Variants of a minibinder against a bacterial DOMON-like protein

A tryptophan on a helix marks this site on a bacterial DOMON-like domain-containing protein, among strands and loops rich in charged and aromatic side chains. The binder is a 70-residue helical miniprotein. All structures and binding effects here are computed, not measured, and may be mistaken.

Target sequence: MNVLSFSLQPFQGEEPGGDLKIEGTIGRRSDTLSIGYALLGNLSELALPAPAESPGRKDRLWEGTCLEFFLGIQNSGRYWEFNLSPAGHWNVYRFASYRKEMREEPAFASLPSRVRMEPGALRLSLDLGLGKIIPTGRAIEVAVGAVIRTVTGKTNHWALVHPGPRPDFHRRDGFTLSIPAG

Starting binder: QFDFEFDEDSDWEEDDAVLEQVLELAAEMGFSEEELEQFRGWFYRLKDHITDKKELNREVEKRLEEYENQ

Modelled complex:
């Protein structure tokens, strides 16, 4: 298994709270993608939701603190957006091309993640079966991002790169991690 | 009630121009500079997931109304 490490960058001009760093790993073994995030710093300055009693699919998780990744099929405009709340809520959207034909992806009934809170760190990990959405033998390109809401109500946008003049996680030139076919 | 509209066939640049009109209105309503920047960030994220301009207009109007009613 080839595991890639990543570090996210805040959008220029936004000031993240808590001396925050966002790092993680992503790797593919067979049809399973494994992704992990670590939010490191003074977490008391971040609006982090408590674990939900009934985690489930929810819309607009990005209005609060939300960890995200995007999977694009190599040589195709098609991609998926995955939203993961520290509370356990999730959603998956699919797109035919840049911001076109968006719909919730019906292939997933659940998307369980593991969340662990420690002094100075929040860690979230997910194992994902790609076979529901990625054709056999296809390489993928990945973008990783996060929306971080502070306790003062500010929202910060973190991504592998910010290619444009505004926060825009959907730009394909931000899908800078390549993961070969399994 | 509000004097702006995101047209059904508008592109990014046209929507950005309408957003600037919305932000001017919000400033007149009393939004601080910080609140305006948060409104802008929220708008761009909303556009990631809204394919219908009627819904976009409704959501933007709703957010302005929520501020008025505070």
């Amino acid at each position: 298994m080839n595991v890639l490490s990543f570090s996210l960058q805040p959008f220029q001009g936004e000031e993240p709270g808590g001396d925050l760093k966002i790092e993680g790993t992503i790797g593919r073994r067979s049809d399973t993608l494994s992704i992990g995030y670590a939010l490191l710093g003074n977490l008391s300055e971040l609006a982090l939701p408590a674990p939900a009693e009934s985690p489930g699919r929810k819309d607009r998780l990005w209005e609060g603190t939300c960890l995200e990744f995007f999977l694009g099929i190599q040589n195709s405009g098609r991609y998926w957006e995955f939203n993961l709340s520290p509370a356990g809520h999730w959603n998956v959207y699919r797109f035919a091309s840049y911001r076109k034909e968006m719909r919730e992806e019906p292939a997933f009934a659940s998307l369980p993640s593991r969340v662990r809170m420690e002094p100075g760190a929040l860690r979230l990990s997910l194992d994902l079966g790609l076979g529901k959405i990625i054709p056999t033998g296809r390489a993928i390109e990945v973008a990783v991002g996060a929306v971080i809401r502070t306790v003062t109500g500010k929202t910060n946008h973190w991504a592998l790169v910010h290619p444009g003049p505004r926060p825009d996680f959907h730009r394909r030139d931000g899908f800078t991690l390549s993961i070969p076919a399994g | 009630q509000f004097d702006f509209e995101f047209d059904e066939d508008s592109d990014w640049e046209e929507d950005d121009a309408v957003l600037e009109q919305v932000l001017e209105l919000a400033a007149e309503m009393g939004f601080s500079e910080e609140e305006l920047e948060q409104f802008r960030g929220w708008f761009y994220r909303l556009k990631d997931h809204i394919t219908d301009k009627k819904e976009l207009n409704r959501e933007v109007e709703k957010r302005l109304e929520e501020y008025e009613n505070q």

Each step changes the running best, initially the starting binder, whose second helix supplies most of the interface.

Step 1 is R45->Q + I50->L. Binder R45, on helix 2, lies against target W62, H157 and F169 and pairs with E68 and E81; binder loop residue I50 has no stable contact. Predicted binding goes down, and the start is retained. No reliable pose emerges, so the cause is unclear.

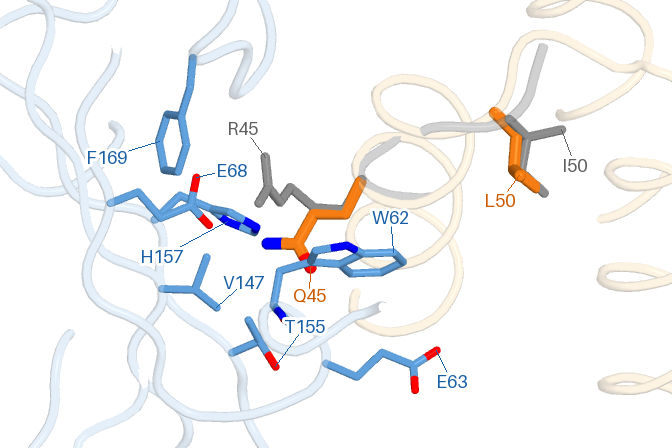
R45->Q + I50->L overlaid on the earlier pose near target W62, E68 and H157, with old side chains gray, new ones orange and target residues blue. These views use one predicted model apiece and draw its polar contacts as dashes; some don't hold up in repeat predictions, and the text doesn't count them.

Step 2 is L19->F + D48->N. Binder L19, on helix 1, makes no lasting contact, while D48, on helix 2, forms a salt bridge with target R99, touches H170 and sits near D168. The variant shows far better predicted binding and becomes the running best. The pose shifts: binder N48 rests on target F169 and hydrogen bonds to its backbone, while its own backbone bonds to H170. Binder F19 finds no partner, so the likelier cause is the neutral amide, which escapes repulsion from target D168 and can donate a hydrogen bond.

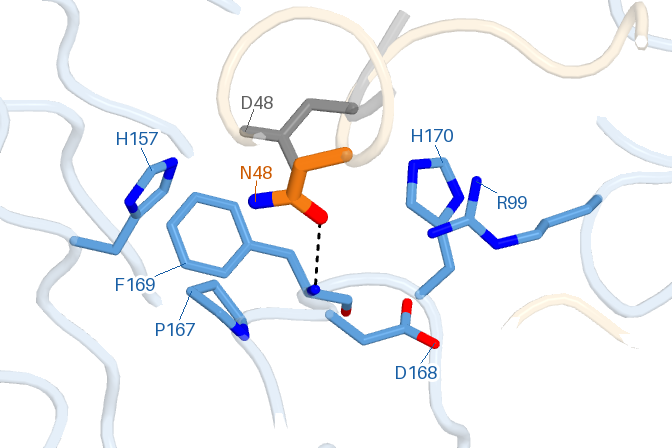
D48->N near target D168, F169 and H170, with the old binder overlaid on the new pose.

Step 3 is K47->Q + I50->W. Both old residues hydrogen bond to target R99 through their backbones. For this pair, computed binding is much lower, and neither is kept. Binder Q47 adds a bond to target R166, and W50 meets target F95, R99 and M102. Binder T51 loses its contacts with the latter two, suggesting that the indole displaces it.

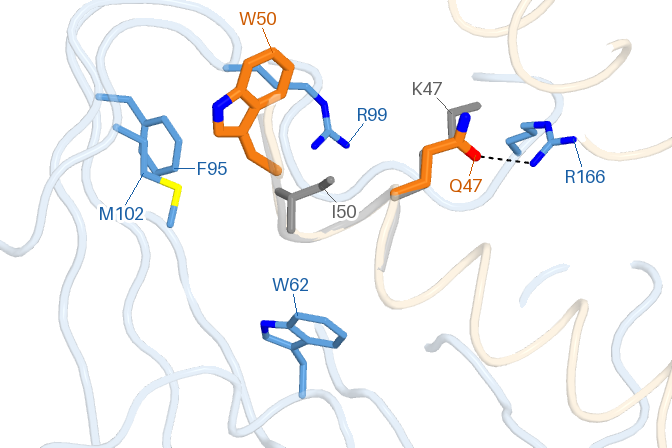
K47->Q + I50->W with target F95, R99, M102 and R166.

Step 4 is E37->Y + W42->F, both on helix 2. Binder E37 leans on target K154, and W42 grazes target T155. With these in place, expected binding is far weaker than for the running best. The variant cannot be placed confidently; losing an acid beside a lysine may contribute.

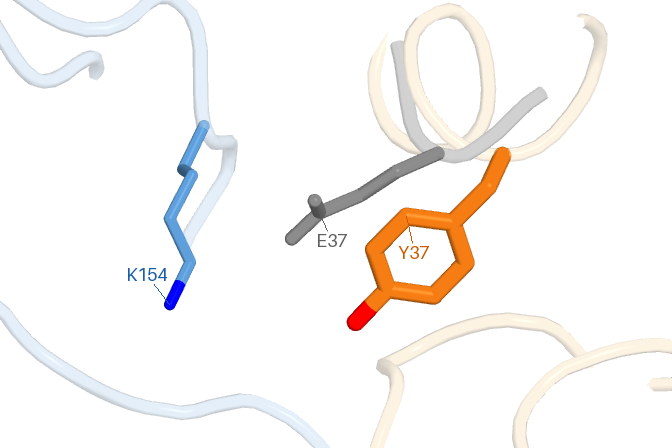
E37->Y beside target K154, overlaid on the earlier pose.

Step 5 is R45->S. In the shifted pose, binder R45 contacts target W62, V147, T155 and the likewise positive R149. Once serine is introduced, the design becomes a much tighter predicted binder, and the change is carried forward. Binder S45 hydrogen bonds to target R149 and, through its backbone, to H157. A small neutral residue probably relieves repulsion and lets the helix settle closer.

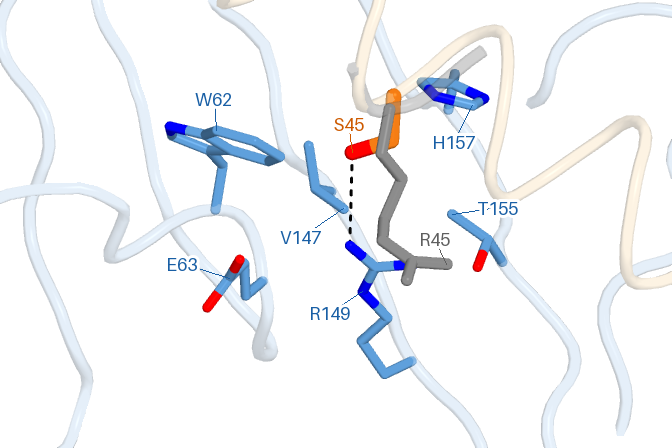
R45->S with target W62, R149 and H157.

Step 6 is F43->M + K47->W, both on helix 2. Binder F43 has no steady partner, and K47 bonds through its backbone to target R99, whose positive charge lies near its own. Predicted binding stays about level, so the running best stands. Binder W47 spreads over target R99, R166 and D168, but binder S45 and N48 give up bonds to target R149 and P167, perhaps cancelling the gain.

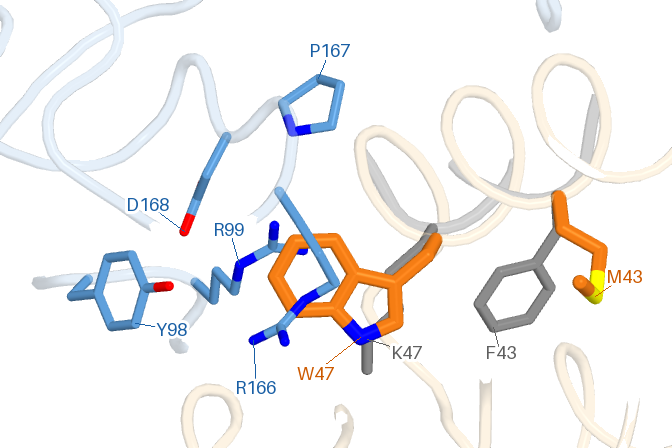
F43->M + K47->W with target R99, R166 and D168.

Step 7 is H49->V. Binder H49, at the end of helix 2, sits against target W62 and hydrogen bonds to E68. The variant shows far poorer modelled binding and is dropped. There is no dependable pose, but valine plausibly lacks the reach and polarity to serve both partners.

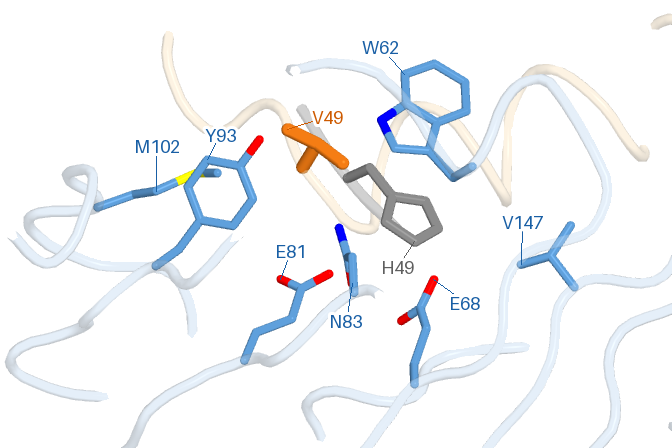
H49->V with target W62, E68 and E81.

Step 8 is H49->S, replacing the same histidine beside target W62 and E68. For serine, predicted binding is much lower, so histidine stays. Binder S49 touches and hydrogen bonds to target W62 but misses E68. Polarity alone seems insufficient without the size of the imidazole ring.

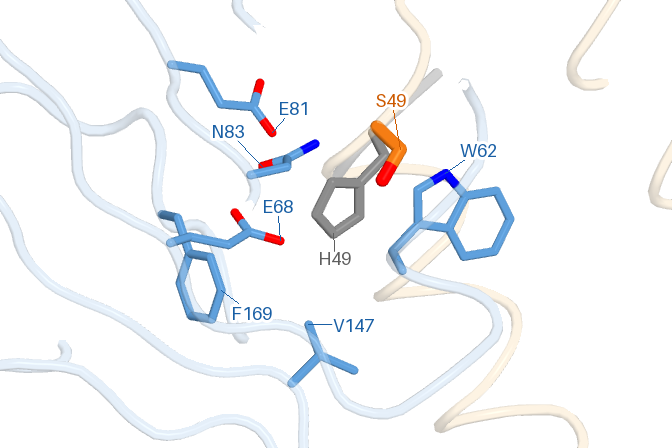
H49->S with target W62, E68 and E81.

Step 9 is G41->L + T51->W. Binder G41, on helix 2, skims target T155 and H157, while T51, in the following loop, rests on target R99 and M102. With both in place, computed binding is far weaker than for the running best. No clear pose results; either bulky side chain could crowd a close approach.

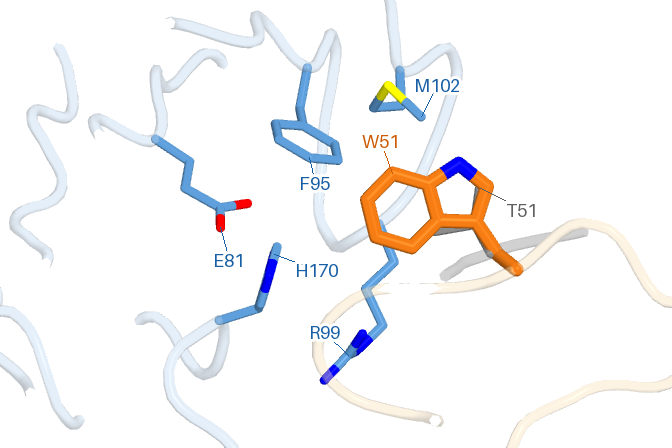
T51->W with target F95, R99 and M102.

Step 10 is E20->D + L46->P. Binder E20, on helix 1, forms a salt bridge with target R166, and L46 lies against target W62. The design becomes a much weaker predicted binder and is set aside. Its placement is uncertain. Proline probably distorts helix 2, though the shorter acid may also matter.

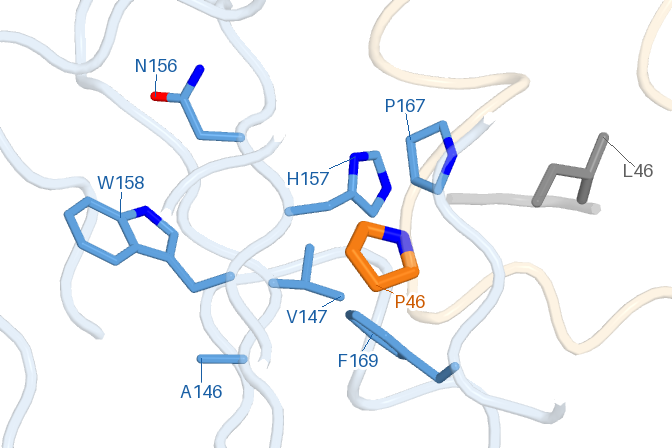
L46->P overlaid on the earlier pose, with target V147, H157 and F169.

Step 11 is Q38->S + N48->F. Binder Q38, on helix 2, bonds to the backbone of target T152 and touches G153; binder N48 bonds to target P167, F169 and H170. Expected binding falls sharply, and the pair is discarded. No trustworthy pose is available, but phenylalanine cannot supply the amide's hydrogen bonds, and serine may be too short to replace glutamine.

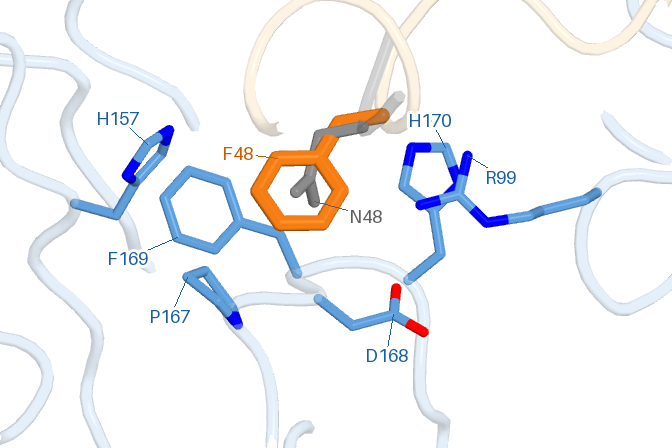
N48->F with target P167, F169 and H170.

Step 12 is D16->M + I50->N. Binder D16, on helix 1, brushes target R166, while I50 contacts target W62 and bonds through its backbone to R99. The variant shows far poorer predicted binding and is not kept. Binder M16 lies along target R166, N50 turns to target R99 and M102, and binder S45 loses its bonds to target R149 and H157. Removing a nonpolar neighbor from target W62 may unsettle the helix.

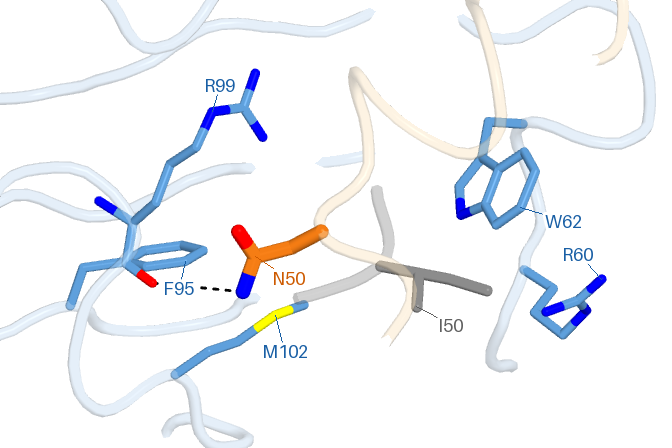
I50->N with target W62, R99 and M102.

Step 13 is Q1->M + K47->S. Binder Q1, at the terminus, has no regular contact, and K47 has its backbone bond to the like-charged target R99. For this pair, computed binding is higher, and both are carried forward. Binder M1 stays free, S47 keeps the backbone bond, and binder W12, F19 and E37 gain contact with target Y98, R166 and K154, respectively. Removing charge without adding bulk may help, since the glutamine and tryptophan variants bring no gain, but none isolates position 47.

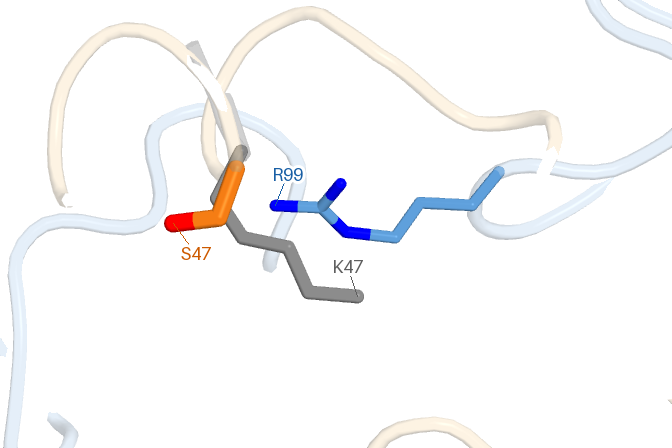
K47->S beside target R99.

Step 14 is E13->D + R40->K. Binder E13, on helix 1, touches target Y98, and R40, on helix 2, just reaches target G13. With these in place, predicted binding is about the same as for the running best, which is retained. Neither new residue holds a contact, suggesting that both positions are peripheral.

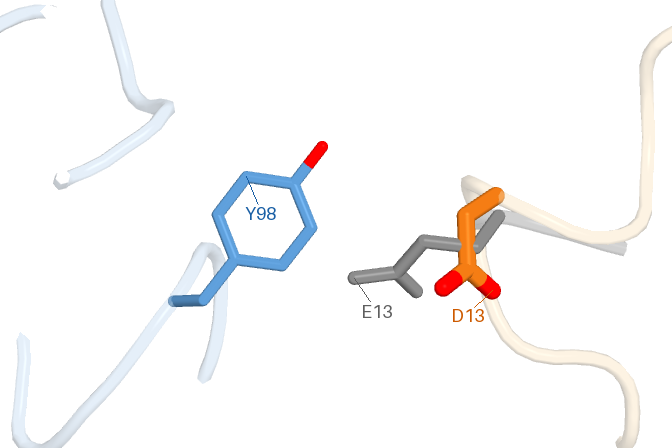
E13->D beside target Y98.

Step 15 is F19->Q + G41->V. Binder F19 rests on target R166, and G41 lightly meets target T155 and H157. Once these are introduced, the design becomes a far weaker modelled binder and is dropped. Binder Q19 still meets target R166 and V41 presses on target T155, while binder E37 loses target K154. The branched valine may wedge helix 2 away from the strand.

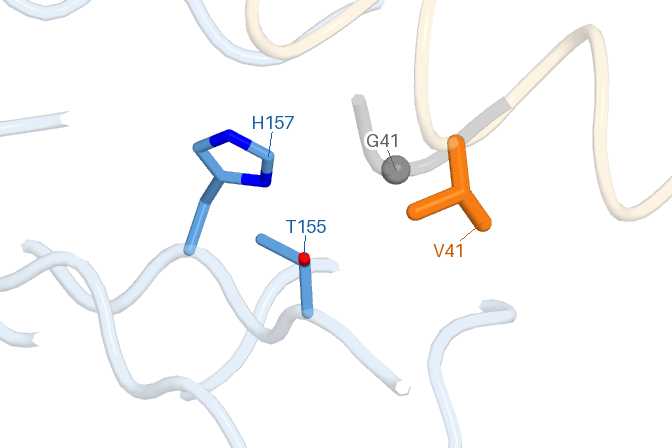
G41->V with target T155 and H157.

Step 16 is E37->N + N48->Q. Binder E37 forms a salt bridge with target K154, and N48 bonds to target F169 and H170. Predicted binding goes down steeply, and neither change is kept. Binder N37 loses contact, whereas Q48 preserves the bonds and adds one to target P167. The missing salt bridge is a plausible cause, although the longer amide could also strain the fit.

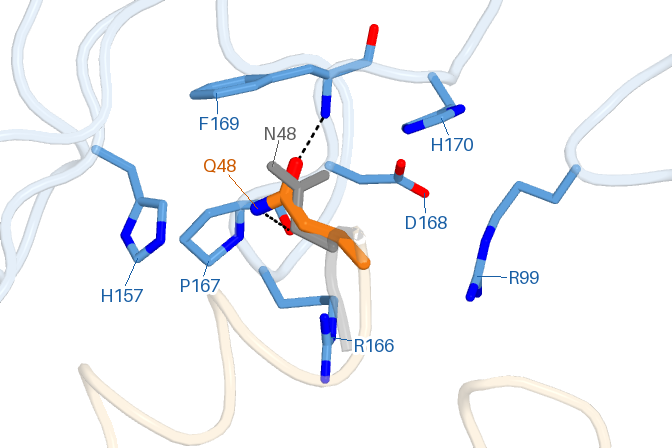
N48->Q with target P167, F169 and H170.

The best design overall comes from step 13. It carries Q1->M + L19->F + R45->S + K47->S + D48->N and is predicted to bind far better than the start, with a confidently modelled interface.

Final binder: MFDFEFDEDSDWEEDDAVFEQVLELAAEMGFSEEELEQFRGWFYSLSNHITDKKELNREVEKRLEEYENQ

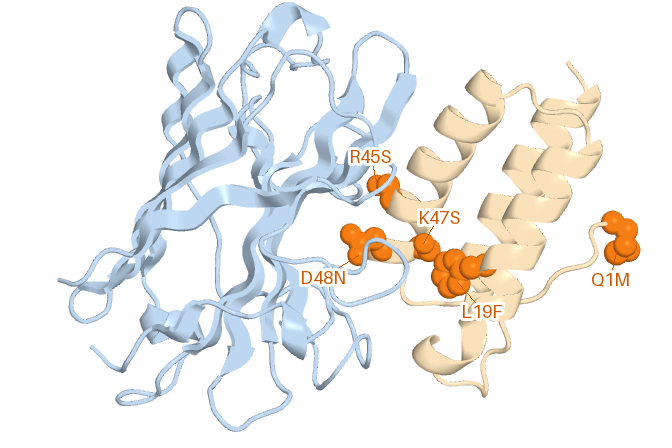
The final complex, with the target pale blue, the binder pale orange and side chains that differ from the start as orange spheres.

The predictions favor an interface carried by the end of helix 2: a small neutral serine at 45, asparagine at 48 against the backbone of target F169, and histidine at 49 spanning target W62 and E68. Single changes support the choices at 45 and 49; the rest is inferred from paired changes and contacts. Around this core, the models favor aliphatic residues at 46 and 50 against target W62, compact residues at 41, 47 and 51, and glutamate at 37 facing target K154. They argue against charges facing like charges at 45 and 48, proline within helix 2, and extra bulk at 41, 48, 50 or 51.